A binder at this site has to cover hydrophobic side chains while satisfying the charged and polar groups around them. The target is a DUF2089 domain-containing protein from a Planctomycetota bacterium, possibly just one domain of it, and the site spans helices and a short loop.

Target sequence: MTRPRHPLQRLDETEQEFVLRLVLASGSLKELATSYGVSYPTIRARLDRLIEKLEDLVAERPRDPLADKLADLVSGGVIAPRTAKELLKLHRAALEES

Starting nanobody: QVQLVESGGGLVQAGGSLRLSCAVSGRIFILEGFGWFRQAPGKEREFVAGIAVKSGKTYVADSAKGRFTISRDNAKNSVYLQMDSLKPEDTALYYCAAAILFDEDYVSSEKAYQYWGQGTQVTVSS

Predicted starting complex, target first:
């Protein structure tokens, strides 16, 4: 019935808008920072996170389901970012000991 | 492609309260933040309060701390500004604004907001 979704379709709406605006700006991060009304480092950081997500999607790498869940909880305002970082650090340390 | 319509302004006595509403329509899902700004006659427009969509965290200008509360009703696609203990210096045209990208370091910057309403007048009399 449906084929596997394109990696870009697996982004949420604000991520898709970012990609759209980046393409319309011909890849200019300076133009993008101006249009969003924020600093270049802010745009750079947003782009770097998006690249990492897309690289994982393209390579079909397994996702860390705990990391994904914690990010969703932070985005939803359920837990603080610091709490999510602490939990993830503990989880990954436990995995490395095995 | 995003429209913002403010309402709830009016004339009120000092010490009174008002609640402003901002109805949001269009491509709402691309928005990461909302803010309220105000402009008194002869002054520059200034930040009043802001709210991040995903976290729900709020930000209030020092002049309004403890008196004004911003909130959001996702089901109604509306943003509110509850204004208590109003003072004559709160008299201004109040604008709702929406941002596609949210960064808390820019919550008070007008340039970080791409969509604006037409404003609703608040007049506080002595």
């Amino acid at each position: 019935m449906t084929r596997p979704r394109h990696p870009l379709q697996r982004l949420d709406e604000t991520e898709q808008e970012f990609v759209l605006r980046l393409v319309l700006a011909s890849g200019s991060l300076k133009e993008l920072a101006t249009s969003y009304g924020v600093s270049y480092p802010t745009i750079r950081a947003r782009l770097d996170r998006l690249i990492e997500k897309l690289e994982d999607l393209v390579a079909e790498r397994p996702r860390d389901p705990l990391a994904d869940k914690l990010a969703d909880l932070v985005s939803g305002g359920v837990i603080a970012p610091r709490t999510a970082k602490e939990l993830l650090k503990l989880h990954r340390a436990a995995l490395e000991e095995s | 492609q995003v429209q913002l319509v403010e309402s709830g302004g009016g004339l009120v006595q000092a010490g009174g309260s008002l609640r402003l509403s901002c109805a949001v329509s269009g491509r709402i899902f691309i928005l990461e933040g909302f803010g309220w700004f105000r402009q008194a006659p002869g002054k520059e427009r200034e930040f009043v309060a802001g709210i991040a969509v995903k976290s729900g965290k709020t930000y209030v200008a020092d002049s309004a701390k403890g008196r004004f509360t911003i909130s959001r009703d996702n089901a109604k696609n509306s943003v509110y500004l509850q204004m208590d203990s109003l003072k004559p210096e709160d008299t201004a045209l109040y604008y709702c604004a929406a941002a596609i990208l949210f960064d808390e370091d820019y919550v008070s910057s007008e340039k970080a907001y791409q969509y604006w309403g037409q404003g609703t007048q608040v007049t506080v009399s002595s």

Numbering is sequential along each chain and follows no antibody scheme. Mutations are always in the binder, and each round is compared with the baseline, the best design so far. All structures and outcomes are computed, and none has been checked by experiment.

## Round 1: Position 106

Y106→P replaces a CDR3 tyrosine that rests against target V38 and S39 and hydrogen-bonds to the backbone and side chain of S39. The result is a large predicted loss. No reliable pose emerges, plausibly because proline cannot supply those bonds and also constrains the loop.

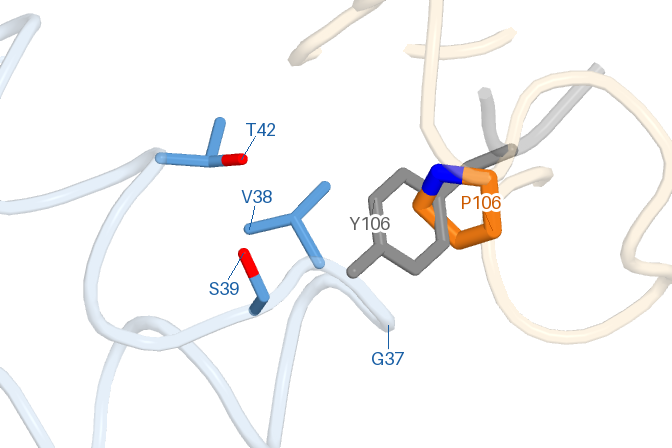
Y106→P near target G37, V38, S39 and T42, with the old side chain gray, the new one orange and target residues blue. In every panel, a dashed line is a polar contact in that particular model; some don't hold up in repeat predictions, and the text doesn't count them.

## Round 2: Position 111

K111→Y changes a CDR3 lysine that only grazes target Y36 and G37. The modelled interface deteriorates sharply. The binder's placement becomes uncertain, which the lysine's faint contacts do not explain.

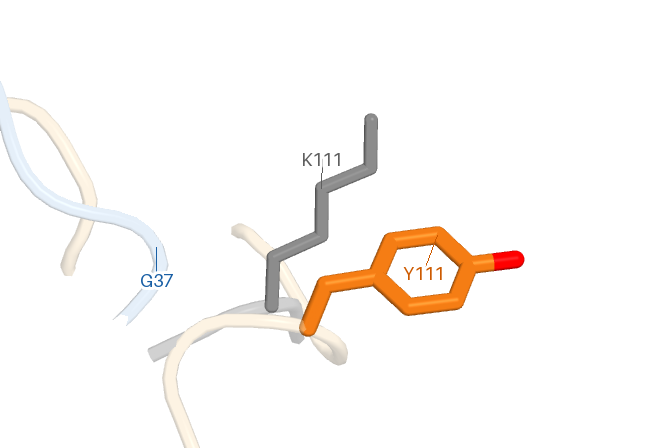
K111→Y beside target G37.

## Round 3: Position 111

K111→Q puts a neutral, flexible side chain at the same fringe of target Y36 and G37. It comes out far behind in the prediction, without a dependable pose. Since glutamine and tyrosine both lose, the positive charge may matter more than size.

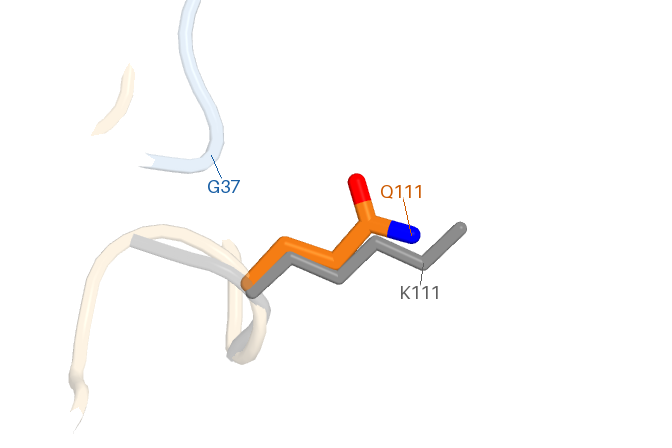
K111→Q laid onto the baseline pose, beside target G37.

## Round 4: Position 100

I100→F enlarges a CDR3 residue that leans on target Y36. A large predicted loss follows. The model cannot place the binder with confidence, perhaps because a rigid ring fits this space poorly.

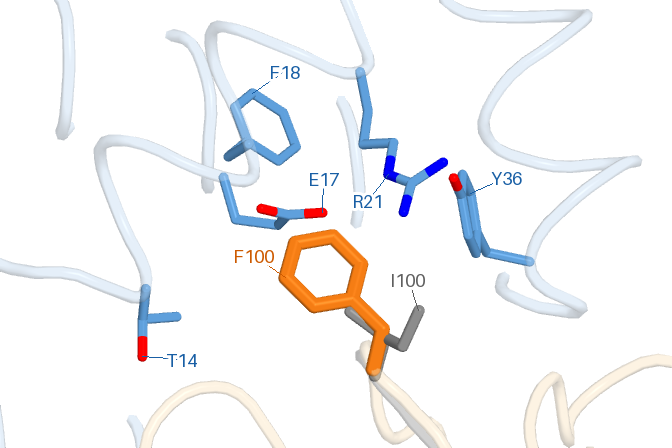
I100→F among target T14, E17, F18, R21 and Y36.

## Round 5: Position 106

Y106→L swaps the tyrosine at target V38 and S39 for an aliphatic side chain. The variant falls far behind in the prediction. It has no convincing pose, suggesting that hydrophobicity cannot replace tyrosine's shape and hydrogen bonds.

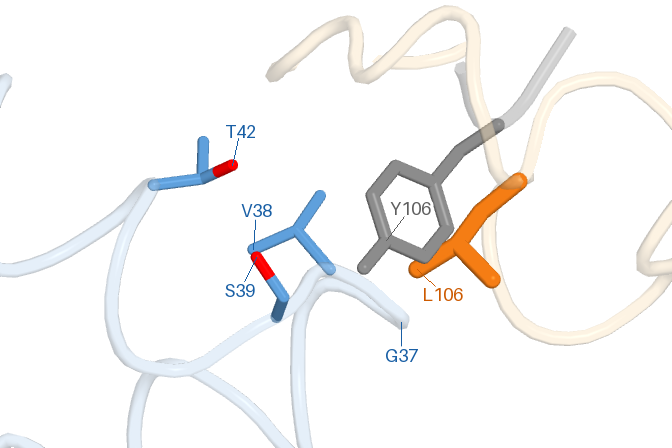
Y106→L near target G37, V38, S39 and T42.

## Round 6: Positions 100, 102, 106 and 109

I100→R, F102→I, Y106→M and S109→E arrive together in CDR3. I100 contacts target Y36 and Y106 engages target V38 and S39, while F102 and S109 merely brush target R46 and G37, respectively. The predicted loss is large, and the pose is unresolved. No mutation can be singled out, although removing Y106 has already proved costly alone.

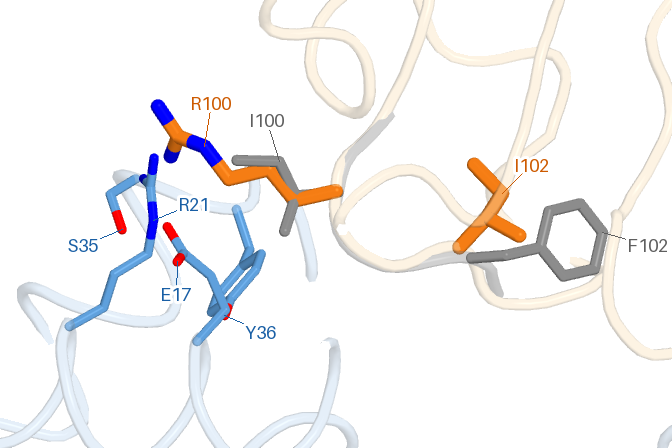
I100→R and F102→I laid onto the baseline pose, near target E17, R21, S35 and Y36.

## Round 7: Positions 31, 55, 100 and 101

L31→V in CDR1 and S55→N in CDR2 change residues with no stable target contact. They accompany I100→L and L101→F in CDR3, where both old residues touch target Y36 and L101 also meets target R46. The modelled interface improves, and all four mutations enter the baseline.

F101 keeps those partners and adds target F18, V38, T42 and I43. L100 stays against target Y36, V31 skims target T14, and N55 makes no lasting contact. The likeliest explanation is that the phenyl ring fills a largely hydrophobic patch more completely than leucine, though this round does not isolate it.

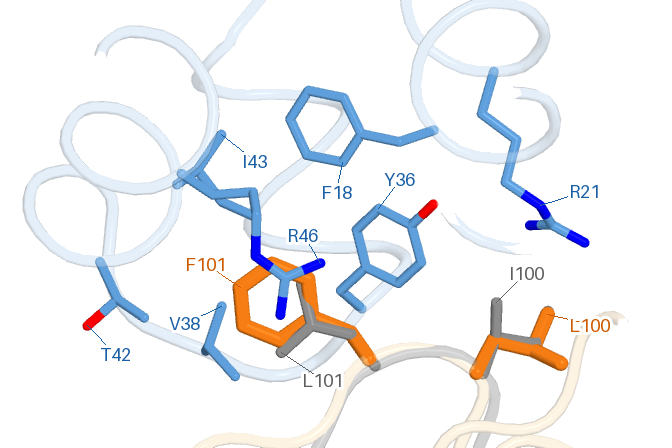
L101→F and I100→L among target F18, R21, Y36, V38, T42, I43 and R46.

## Round 8: Positions 30, 103, 111 and 112

I30→Q in CDR1 and D103→T in CDR3 alter residues lying against target E17 and T42, respectively. K111→N and A112→Y alter two that lightly touch target Y36 and G37. Together they come out far behind in the prediction. No trustworthy pose remains; losing K111 may be enough, but the other mutations could contribute.

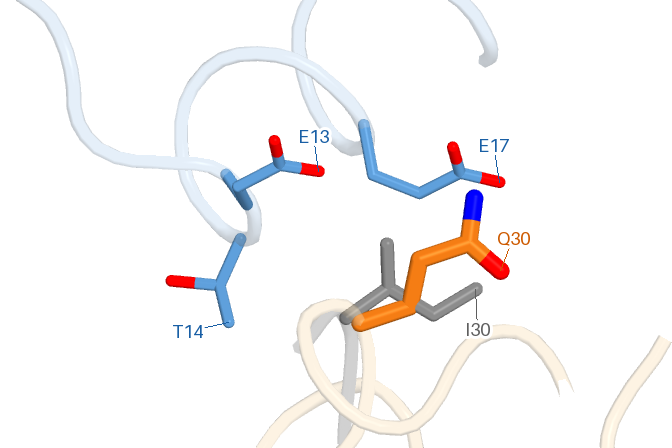
I30→Q laid onto the baseline pose, near target E13, T14 and E17.

## Round 9: Positions 101, 102, 106 and 114

This round combines F101→I, F102→Y, Y106→R and Q114→R. In the baseline, F101 covers the hydrophobic patch, the F102 backbone hydrogen-bonds to target R46, Y106 bonds to target S39, and Q114 bonds to the backbone of target S35 and Y36. The modelled interface deteriorates severely. The binder has no settled placement, probably because several CDR3 contacts are disturbed at once.

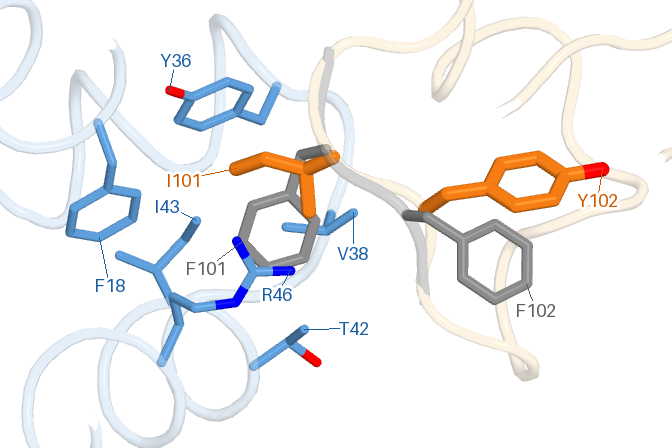
F101→I and F102→Y laid onto the baseline pose, among target F18, Y36, V38, T42, I43 and R46.

## Round 10: Position 106

Y106→R alone replaces the tyrosine, which now lies against target V38 and T42 while bonding to S39. The prediction shows a large loss and no reliable pose. Arginine can donate hydrogen bonds, so its loss alongside proline and leucine suggests a need for tyrosine's particular geometry of ring and hydroxyl.

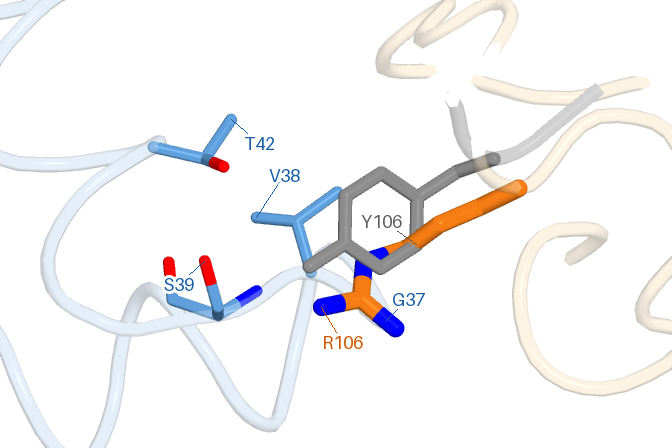
Y106→R near target G37, V38, S39 and T42.

## Round 11: Position 27

R27→G removes the CDR1 side chain that forms a salt bridge with target E17. The design comes out behind in the prediction, though less drastically than in earlier losses. G27 makes no steady contact, and new packing between binder I30 and target E13 apparently does not repay the missing charge pair.

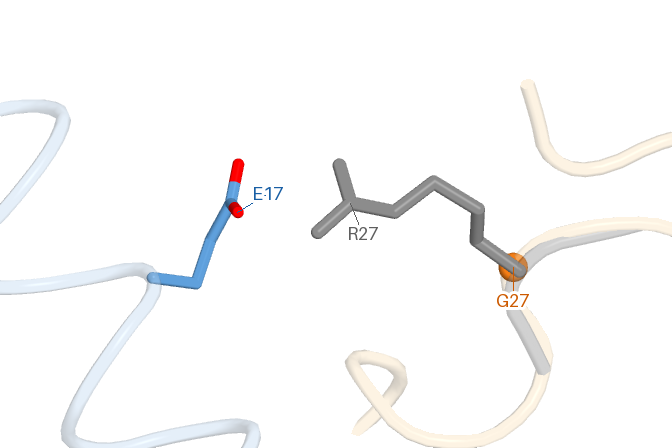
R27→G beside target E17.

## Round 12: Position 30

I30→F puts a ring where isoleucine meets target E17. This brings a large predicted loss. With the pose in doubt, poor accommodation of the bulkier side chain is only a possible cause.

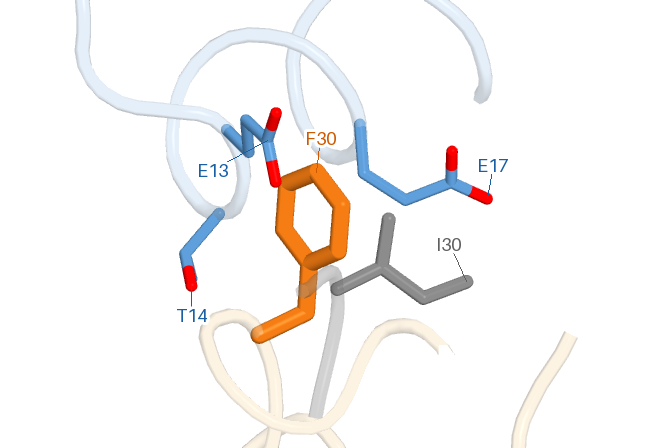
I30→F near target E13, T14 and E17.

## Round 13: Position 100

L100→Y replaces the leucine resting on target Y36. The modelled interface deteriorates greatly. Y100 keeps that contact and both packs against and hydrogen-bonds to target R21, while binder Y106 gains a bond to target T42. However, binder E32 and F102 lose their hydrogen bonds to target T14 and R46, respectively, and binder D103 stops packing against target T42. Taken with round 4, this suggests that a ring here unsettles the surrounding interface, even when it adds local contacts.

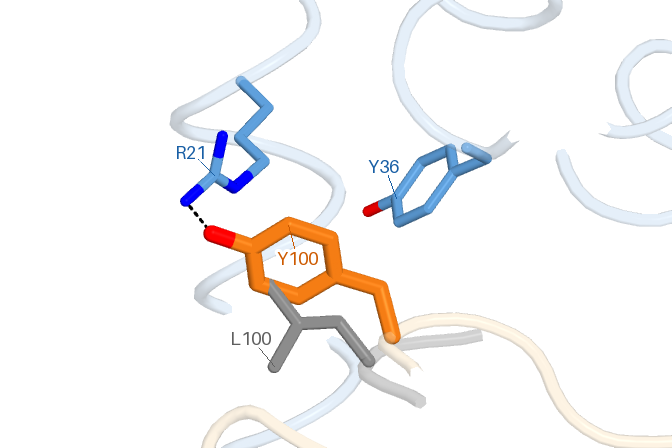
L100→Y beside target R21 and Y36.

## Round 14: Position 32

E32→M changes a CDR1 glutamate that touches and hydrogen-bonds to target T14 and forms a salt bridge with target R46. The variant lands far behind in the prediction. Its pose is uncertain, probably because methionine offers similar length but cannot replace the carboxylate's polar interactions.

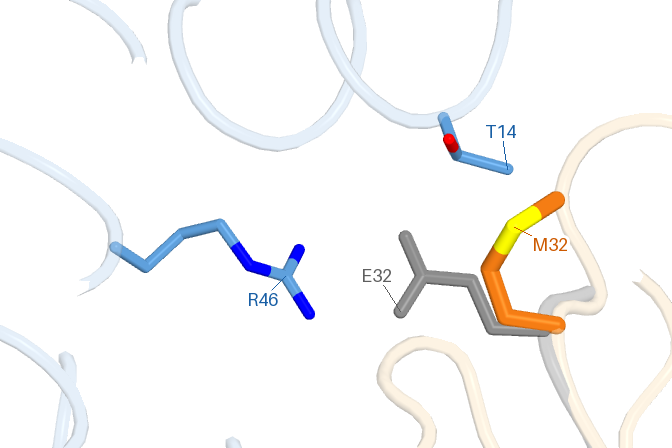
E32→M laid onto the baseline pose, near target T14 and R46.

## Round 15: Position 29

F29→A trims a CDR1 ring lying against target E13 to a methyl group. The outcome is a predicted gain, and A29 joins the baseline. Alanine still contacts target E13, so the contacts do not explain the gain; a large hydrophobic ring may simply be unhelpful beside this acidic residue.

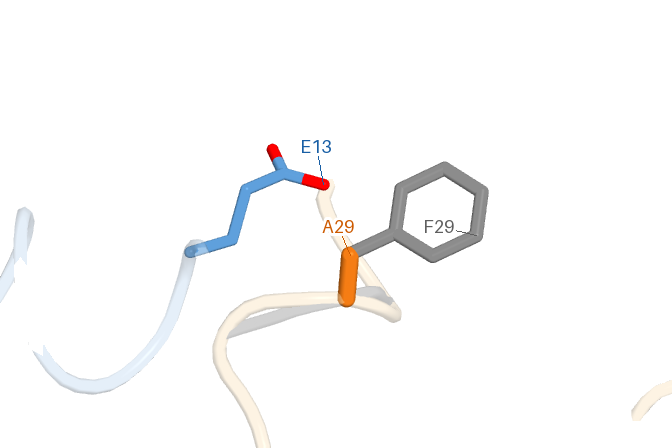
F29→A beside target E13, with the old binder laid onto the new pose.

## Round 16: Positions 59, 100, 102 and 104

Y59→F in CDR2 and E104→Y in CDR3 affect residues without consistent target contacts. With them come L100→M, at target Y36, and F102→E, where the backbone bonds to target R46. The modelled interface deteriorates steeply. No credible pose is found, and the four effects cannot be separated.

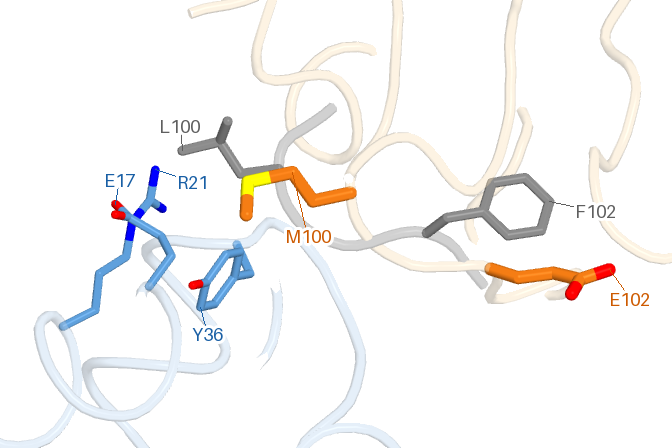
L100→M and F102→E near target E17, R21 and Y36.

## Round 17: Position 101

F101→I shrinks the residue spanning target F18, Y36, V38, T42, I43 and R46. The predicted loss is large. I101 reaches only target F18, Y36 and R46. Binder Y106 loses its bonds to target S39, and binder E32 its bond to target T14, although new bonds link the binder's A29 backbone to target T14 and its D103 to target T42. The ring appears both to fill the patch and to position its neighbours, supporting its proposed role in round 7.

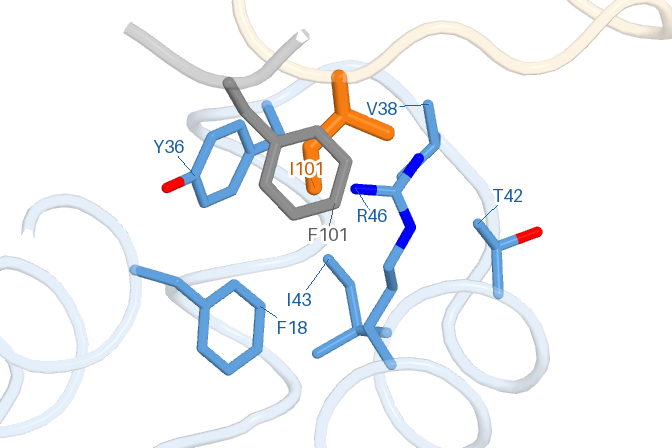
F101→I among target F18, Y36, V38, T42, I43 and R46.

## Round 18: Positions 30, 101, 104 and 106

I30→S, F101→M and Y106→L change the residues at target E17, the hydrophobic patch and target S39, respectively, while E104→N changes one with no stable contact. The combination comes out far behind in the prediction.

M101 covers the patch except for target T42, S30 only grazes target E13 and T14, L106 keeps just target V38, and N104 remains uninvolved. The hydrogen bonds from binder E32 and F102 disappear, and binder D103 trades packing for a hydrogen bond at target T42. The loss probably reflects several weakened contacts.

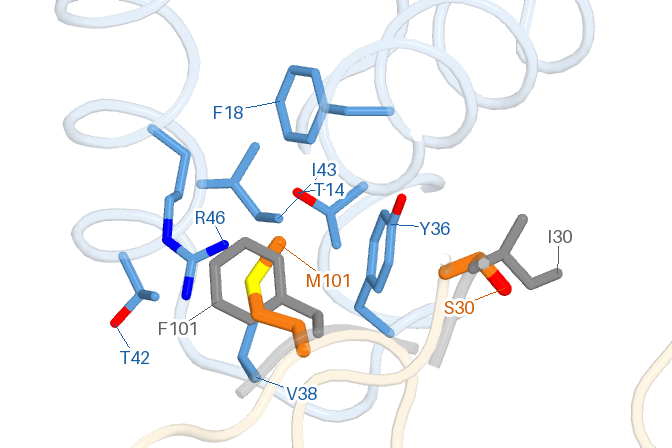
F101→M and I30→S among target T14, F18, Y36, V38, T42, I43 and R46.

## What the predictions favor

The best design is the round 15 baseline, carrying F29→A, L31→V, S55→N, I100→L and L101→F. It comes out far ahead of the start in the prediction, with a confidently modelled interface.

Final sequence: QVQLVESGGGLVQAGGSLRLSCAVSGRIAIVEGFGWFRQAPGKEREFVAGIAVKNGKTYVADSAKGRFTISRDNAKNSVYLQMDSLKPEDTALYYCAAALFFDEDYVSSEKAYQYWGQGTQVTVSS

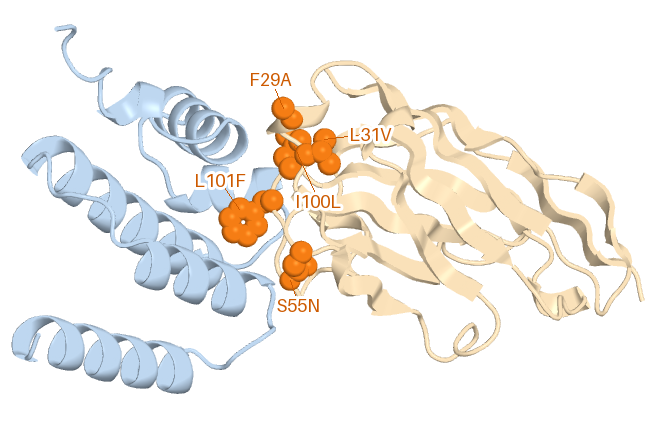
The final complex, with the target pale blue, the binder pale orange and side chains that differ from the start as orange spheres.

The predictions favor an interface built around two CDR3 aromatics: phenylalanine at 101 across target F18, Y36, V38, T42, I43 and R46, and tyrosine at 106 hydrogen-bonding to target S39. An aliphatic residue such as leucine suits binder position 100, against target Y36. The binder's F102 backbone, D103 and Q114 add supporting contacts, though none is tested alone.

In CDR1, the predictions favor complementary charges, with E32 facing target R46 and T14, and R27 facing target E17. They also prefer alanine to phenylalanine at 29 and retain isoleucine at 30. They argue against rings at binder positions 30 and 100, against trading F101 or Y106 for non-aromatic residues, and against replacing K111, however little it appears to touch.